# Fitting a helical minibinder to an HTH cro/C1-type domain

This site on an HTH cro/C1-type domain-containing protein poses a mixed chemical problem. Its helices and strands present leucine, methionine and phenylalanine side chains, while the adjoining loop presents arginine, tyrosine, asparagine and exposed backbone. A binder has to cover the nonpolar surface without leaving buried polar groups short of partners.

Target sequence: MALHTKVKEYREKAGLKQSELAELAHVRRETIVHLENGRYNPSLKLAMDIAKVFHVAVEKLFEFTED

Starting binder, 93 residues: SEAAAEEAIVEVSGRHDRLMRSIVERFDASTSKRRKRRLMRAARRFLRGAPGEERRYQRRYGPQSPRLASLVLLKFFLAMSNFRIFLKAAEAQ

Predicted complex (target, then binder):
Amino acid sequence: MALHTKVKEYREKAGLKQSELAELAHVRRETIVHLENGRYNPSLKLAMDIAKVFHVAVEKLFEFTED
Amino acid sequence: SEAAAEEAIVEVSGRHDRLMRSIVERFDASTSKRRKRRLMRAARRFLRGAPGEERRYQRRYGPQSPRLASLVLLKFFLAMSNFRIFLKAAEAQ
């Protein structure tokens, strides 16, 4: 089972640059870049802060897939 | 209260995030194979204990609401997934 983060999809739908999302979530831009590139998943706190930006439940940011 | 429970779950996430960051930073900075193996063992030790810790959090917070049950699940899945990502990359070196 694999985890796919949907942060990029939500960010692009909202029309935000990576730097703008980073500012709103109080992290460095590189944090958003690495998260979107699959280098790691966010901490729960970061995931919740990002979910607030998009006005969605934090669970919506993630999709579990069979690999 | 549900807000207090949510904060407790977030606090544990912060502790796990700091542990992972410490392991990754020390691994990337190290040239010692012995030290790198020790850091990988620490990551494996986390993964062995995480399911039990998750069950404890589910017993404590899960009954309070479906949202808290979901937060506990998500928190531990994110942490375990990140440690697995680290180990997969480290083992490829």

All structures and binding outcomes here are computed, and none is measured.

At the start, binder helix 1 lies against target S43, L44 and M48. Binder helix 3 runs from the patch around target L44, V58 and F62 to the loop at Y40 and N41. Each round alters the incumbent, meaning the best design so far, and every change is in the binder.

## The surface around target S43 and L44

Round 1 models I9M+S13V+L74T+K75M, which appears to impair binding. All four original residues touch target L44, though I9 only grazes it. Binder S13 also hydrogen-bonds to its backbone, and L74 reaches target V58 and F62. Valine cannot make that side-chain bond, and threonine offers less nonpolar surface than leucine. Either could matter, but the variant has no reliable pose to inspect. The starting design stays.

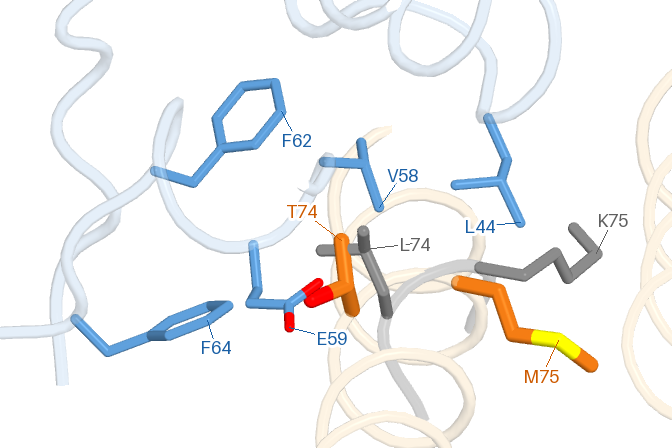
L74T+K75M is shown near target L44, V58 and F62, with old side chains in gray, new ones in orange and target residues in blue. In every panel, a dashed line is a polar contact in that particular model; some don't hold up in repeat predictions, and the text doesn't count them.

When D17T+L74Q goes into the binder in round 2, predicted affinity falls. Binder D17 normally rests on target S43, while L74 sits among hydrophobic side chains that probably suit a glutamine amide poorly. The variant cannot be placed with confidence, and the two effects cannot be separated. Neither change is kept.

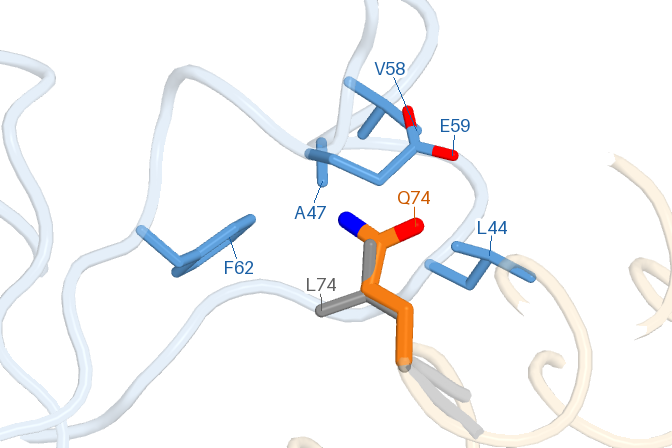
L74Q is shown near target L44, V58 and F62, with the variant laid onto the earlier design's pose.

Given D17H alone in round 3, the model expects greatly improved binding. Aspartate contacts target S43, whereas histidine lies against both P42 and S43. A flat, largely neutral ring plausibly covers this loop better than a carboxylate, which is costly to strip of water. Binder K75 loses its contact with target L44, yet this variant becomes the incumbent.

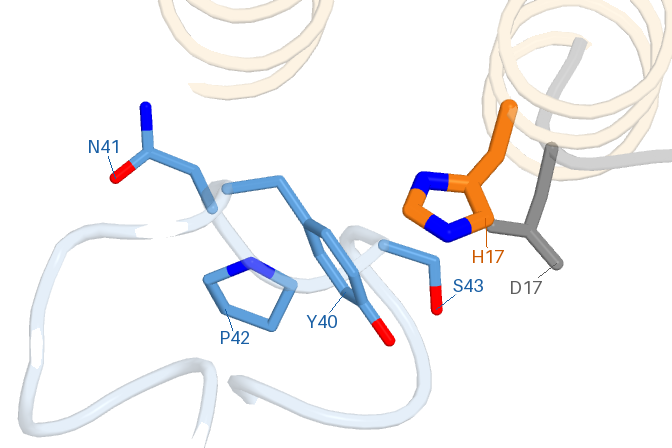
D17H is shown beside target Y40, N41, P42 and S43.

## The middle of helix 3 and the flanks of helix 1

Round 4 models L78M+R84A, and the pair appears to impair binding severely. Methionine meets the same target residues as leucine: L3, N41, P42, L44 and F62. Binder position 84 has no lasting target contact before or after. The contacts do not explain this loss, and the incumbent stands.

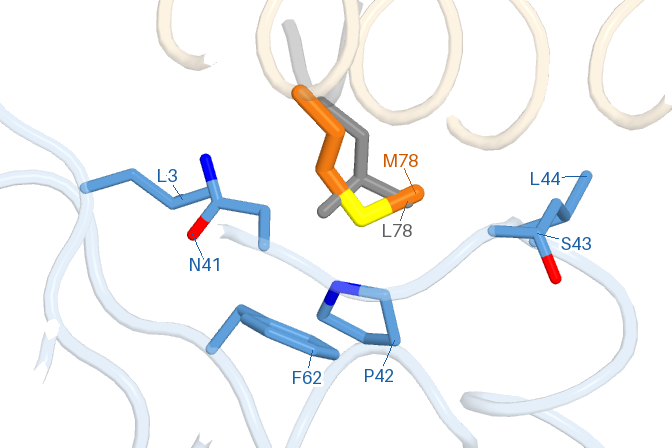
L78M is shown among target L3, N41, P42, L44 and F62.

With E6I+R21L in helix 1, predicted affinity rises in round 5. Binder R21 has no stable partner on the target, but leucine settles against target Y40, a reasonable match of aliphatic chain and aromatic ring. Isoleucine at position 6 only grazes target M48, where glutamate makes fuller contact.

Elsewhere, binder D28 gains a salt bridge to target R39, binder S70 hydrogen-bonds to target E59, and binder K75 returns to target L44. Neither change is tested alone, so they share the credit and both carry forward.

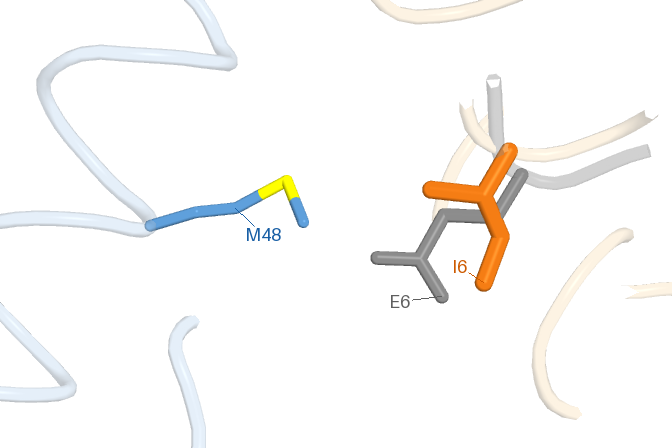
E6I is shown next to target M48.

Given L78F in round 6, the model expects about the same binding. Leucine in the current incumbent touches target L3, N41 and F62, and phenylalanine adds P42, L44 and A47. Other helix 3 residues gain contacts too, but binder H17 and L21 leave target Y40, and the salt bridge to target R39 opens. Gains on one helix may offset losses on the other. L78 stays.

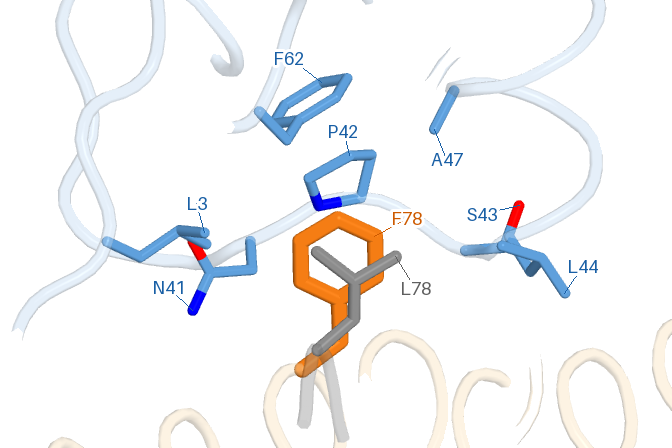
L78F is shown among target L3, N41, P42, L44, A47 and F62.

## The target loop from R39 to N41

Round 7 models N82Y, which appears to weaken binding sharply. Binder N82, on helix 3, nestles against target Y40 and N41 and hydrogen-bonds to the N41 backbone. Tyrosine yields no dependable pose, probably because its bulky ring cannot put a polar group where the short amide does. N82 is retained.

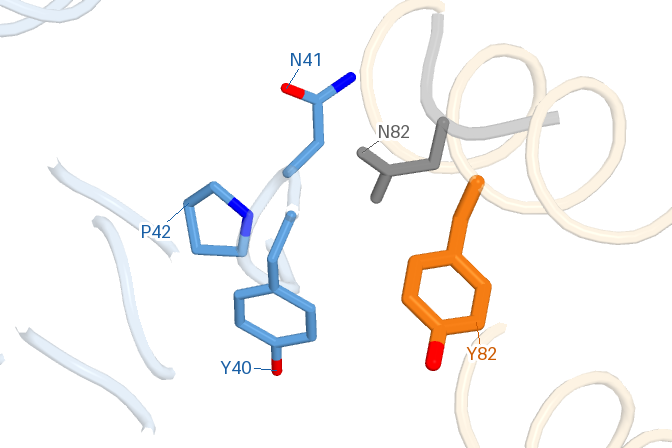
N82Y is shown beside target Y40, N41 and P42.

When D28L enters helix 1 in round 8, predicted affinity drops. Aspartate pairs with the positive charge of target R39, while leucine finds no consistent contact. Loss of that salt bridge is the simplest reading, and the change is discarded.

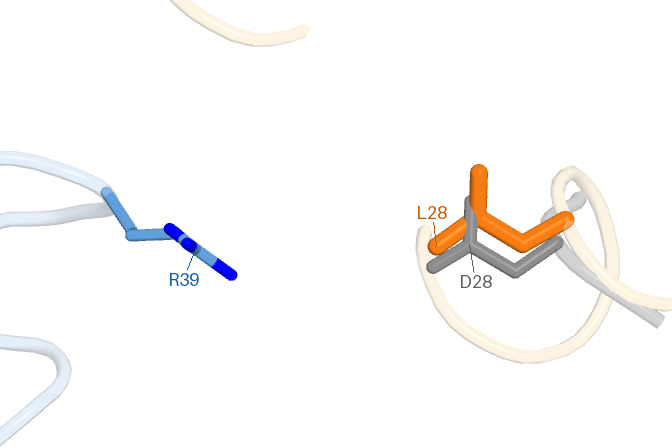
D28L is shown with target R39.

Given D28Y+L71Y+L78P+N82S in round 9, the model expects much weaker binding. No trustworthy pose emerges, and there are several suspects. The binder loses the charge facing target R39, gains bulk where L71 grazes target L44 and V58, and shortens the side chain that bonds to target N41. Proline at 78 is also likely to distort helix 3. The incumbent holds.

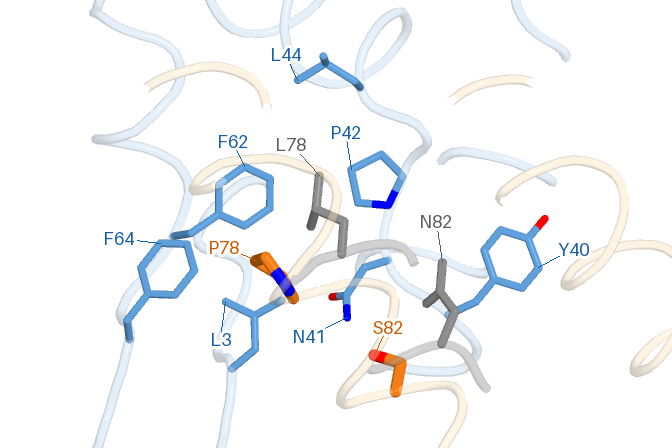
L78P+N82S is shown near target L3, Y40, N41 and F62, with the variant laid onto the earlier design's pose.

Round 10 models L21S+L71V+N82T+R84L, and binding appears to suffer heavily. Serine removes the nonpolar side chain lying on target Y40, and threonine replaces the amide bonded to target N41. Binder L71 and R84 have little or no direct contact to lose, although that does not clear them. With the pose uncertain, blame cannot be assigned, and nothing is kept.

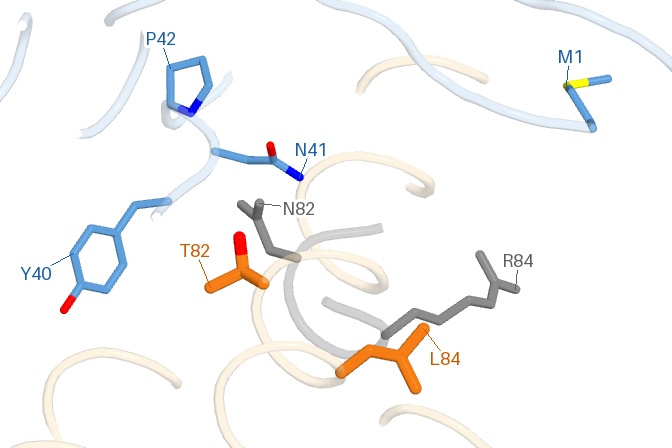
N82T+R84L is shown with target M1, Y40, N41 and P42.

## The hydrophobic patch at target L44 and V58

When L71V goes into helix 3 alone in round 11, predicted affinity falls. Leucine brushes target L44 and V58, while the shorter valine brushes only L44. Binder V10 and I85 gain contacts, but binder H17 and L21 lose target Y40, and the bridge to target R39 breaks. A lightly touching residue may therefore help set how the whole binder sits. L71 remains.

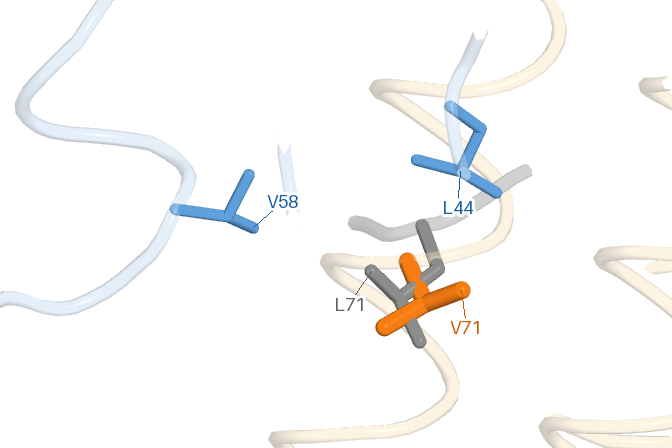
L71V is shown near target L44 and V58.

Given L74H in round 12, the model expects greatly diminished binding. Leucine fits against target L44, V58 and F62, and histidine leaves the binder without a convincing placement. Threonine and glutamine here also belong to losing variants, so this isolated change supports the inference that the patch disfavors polar side chains. The incumbent keeps L74.

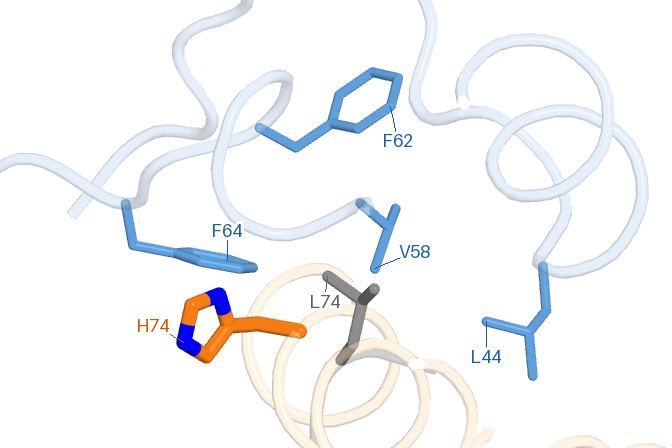
L74H is shown among target L44, V58, F62 and F64.

Round 13 models S13N in helix 1, and it appears to impair binding. Like serine, asparagine touches target L44 and hydrogen-bonds to its backbone. Binder V10 and L78 gain contact with that leucine, while binder K75 loses it. These shifts do not clearly account for the result, and S13 stays.

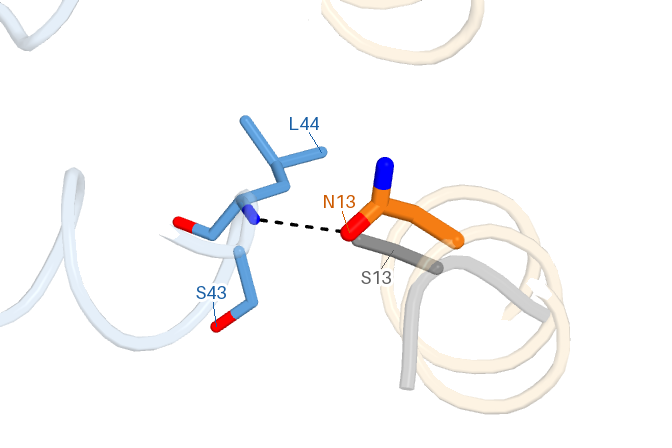
S13N is shown beside target S43 and L44.

## The two edges, at target R39 and the N-terminal strand

With V24Q+K75M+R84A+I85Y in the binder, predicted affinity falls steeply in round 14. Position 24 loses its light touch on target R39, position 75 now only grazes target L44, and position 84 still has no steady partner. Binder I85 skims target G38 through N41, whereas tyrosine skims L3 and N41. Binder M20 and L21 also leave target Y40, and the salt bridge disappears. A looser hold on the loop may explain the loss, and the set is dropped.

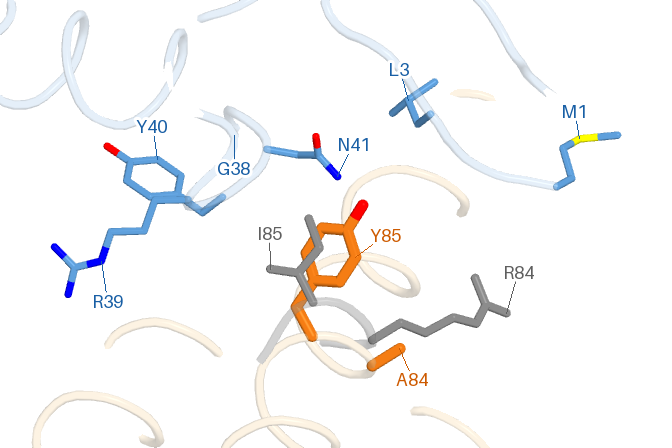
I85Y+R84A is shown with target M1, L3 and the loop from G38 to N41.

Given V24M+L78Y+N82S+R84K in round 15, the model expects far poorer binding. Methionine gains contact with target R39 and Y40. Tyrosine trades target F62 for P42 and A47, with a backbone hydrogen bond to N41. Serine keeps the bond to the target N41 backbone but packs only against Y40, and lysine makes no stable contact. Binder S70 and K75 lose their links to target E59 and L44, respectively. These mixed shifts identify no single cause, and the incumbent stands.

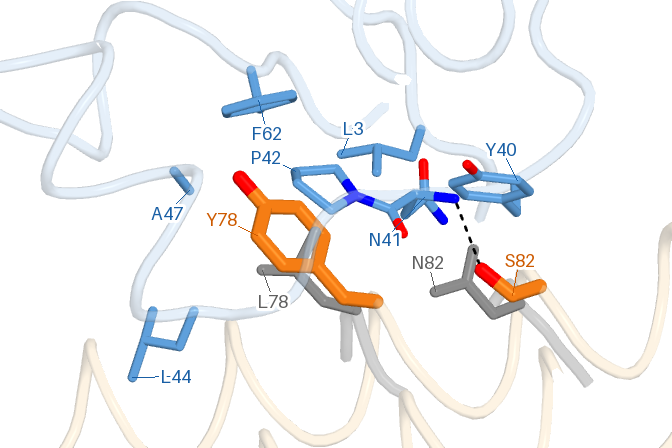
L78Y+N82S is shown among target L3, Y40, N41, P42, A47 and F62.

Round 16 models D28E+K75A+L78T+S81Q, which appears to enhance binding. Glutamate preserves the bridge to target R39, alanine only grazes target L44, and threonine retains leucine's contacts with target L3, N41 and F62. At position 81, serine's hydrogen bond to target N41 gives way to a glutamine that lies against target L3 and bonds to its backbone. The longer amide plausibly suits this strand, though its contribution is not isolated.

Binder V10 and L71 also close onto target L44, while binder L74 shifts from target L44 and V58 toward E59. All four changes carry forward.

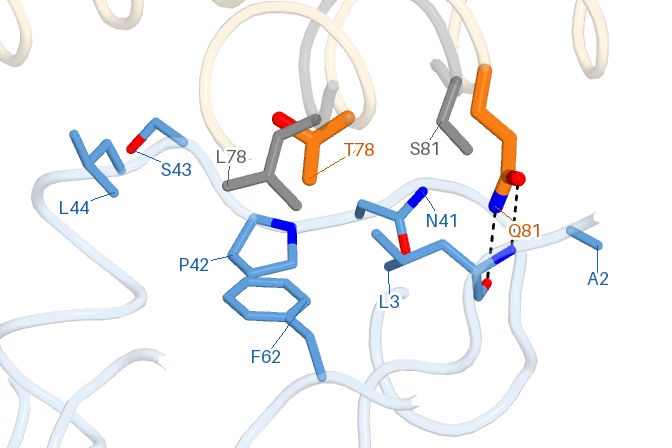
L78T+S81Q is shown with target A2, L3, N41 and F62.

When V10F+L21V+V24Y+Q81W goes in for round 17, predicted affinity drops sharply. Phenylalanine adds target M48 to valine's contacts with L44 and K45, and tyrosine lies against target R39 and hydrogen-bonds to it. However, valine at 21 no longer holds target Y40, and tryptophan covers target A2 and L3 without the backbone bond. Binder E28 loses its salt bridge, and binder S13 its packing against target L44. The added aromatic surface seems not to repay these losses, so the incumbent stays.

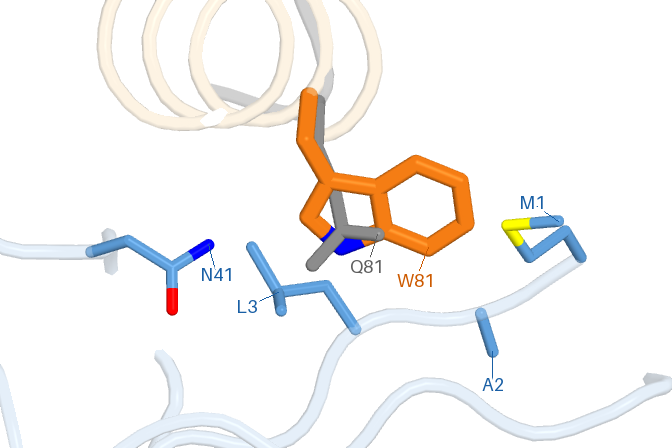
Q81W is shown beside target M1, A2, L3 and N41.

## The whole interface

The best design is the round 16 variant, predicted to bind far better than the start and modeled with a confident interface. It carries E6I+D17H+R21L+D28E+K75A+L78T+S81Q.

Final sequence: SEAAAIEAIVEVSGRHHRLMLSIVERFEASTSKRRKRRLMRAARRFLRGAPGEERRYQRRYGPQSPRLASLVLLAFFTAMQNFRIFLKAAEAQ

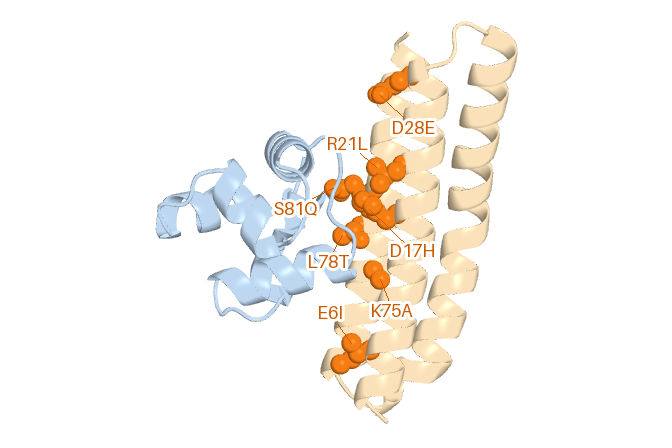
The final complex is shown with the target in pale blue, the binder in pale orange and side chains that differ from the start as orange spheres.

On binder helix 1, the predictions favor a small serine at 13 for the target L44 backbone and histidine at 17 against target Y40, P42 and S43. They also favor an acid at 28 facing target R39. In the best design, nonpolar binder M20 and L21 cover target Y40, and binder V10 meets target L44 and K45.

On helix 3, they favor leucines at 71 and 74 for the patch around target L44 and F62, and asparagine at 82 for hydrogen bonds to target N41. Threonine at 78 and glutamine at 81, which reaches the target L3 backbone, are supported only as part of a group. Binder F77 covers target M1, L3 and F64 but is never varied.

The predictions disfavor polar residues at binder position 74, valine at 71, a bulky ring at 82 and loss of the charge at 28. Binder R84 deserves caution, since every variant replacing it fares much worse, although none isolates it. Extra bulk alone brings no predicted advantage in these rounds, and the favored arrangement keeps nonpolar cover together with polar bonds to the target's loop and backbone.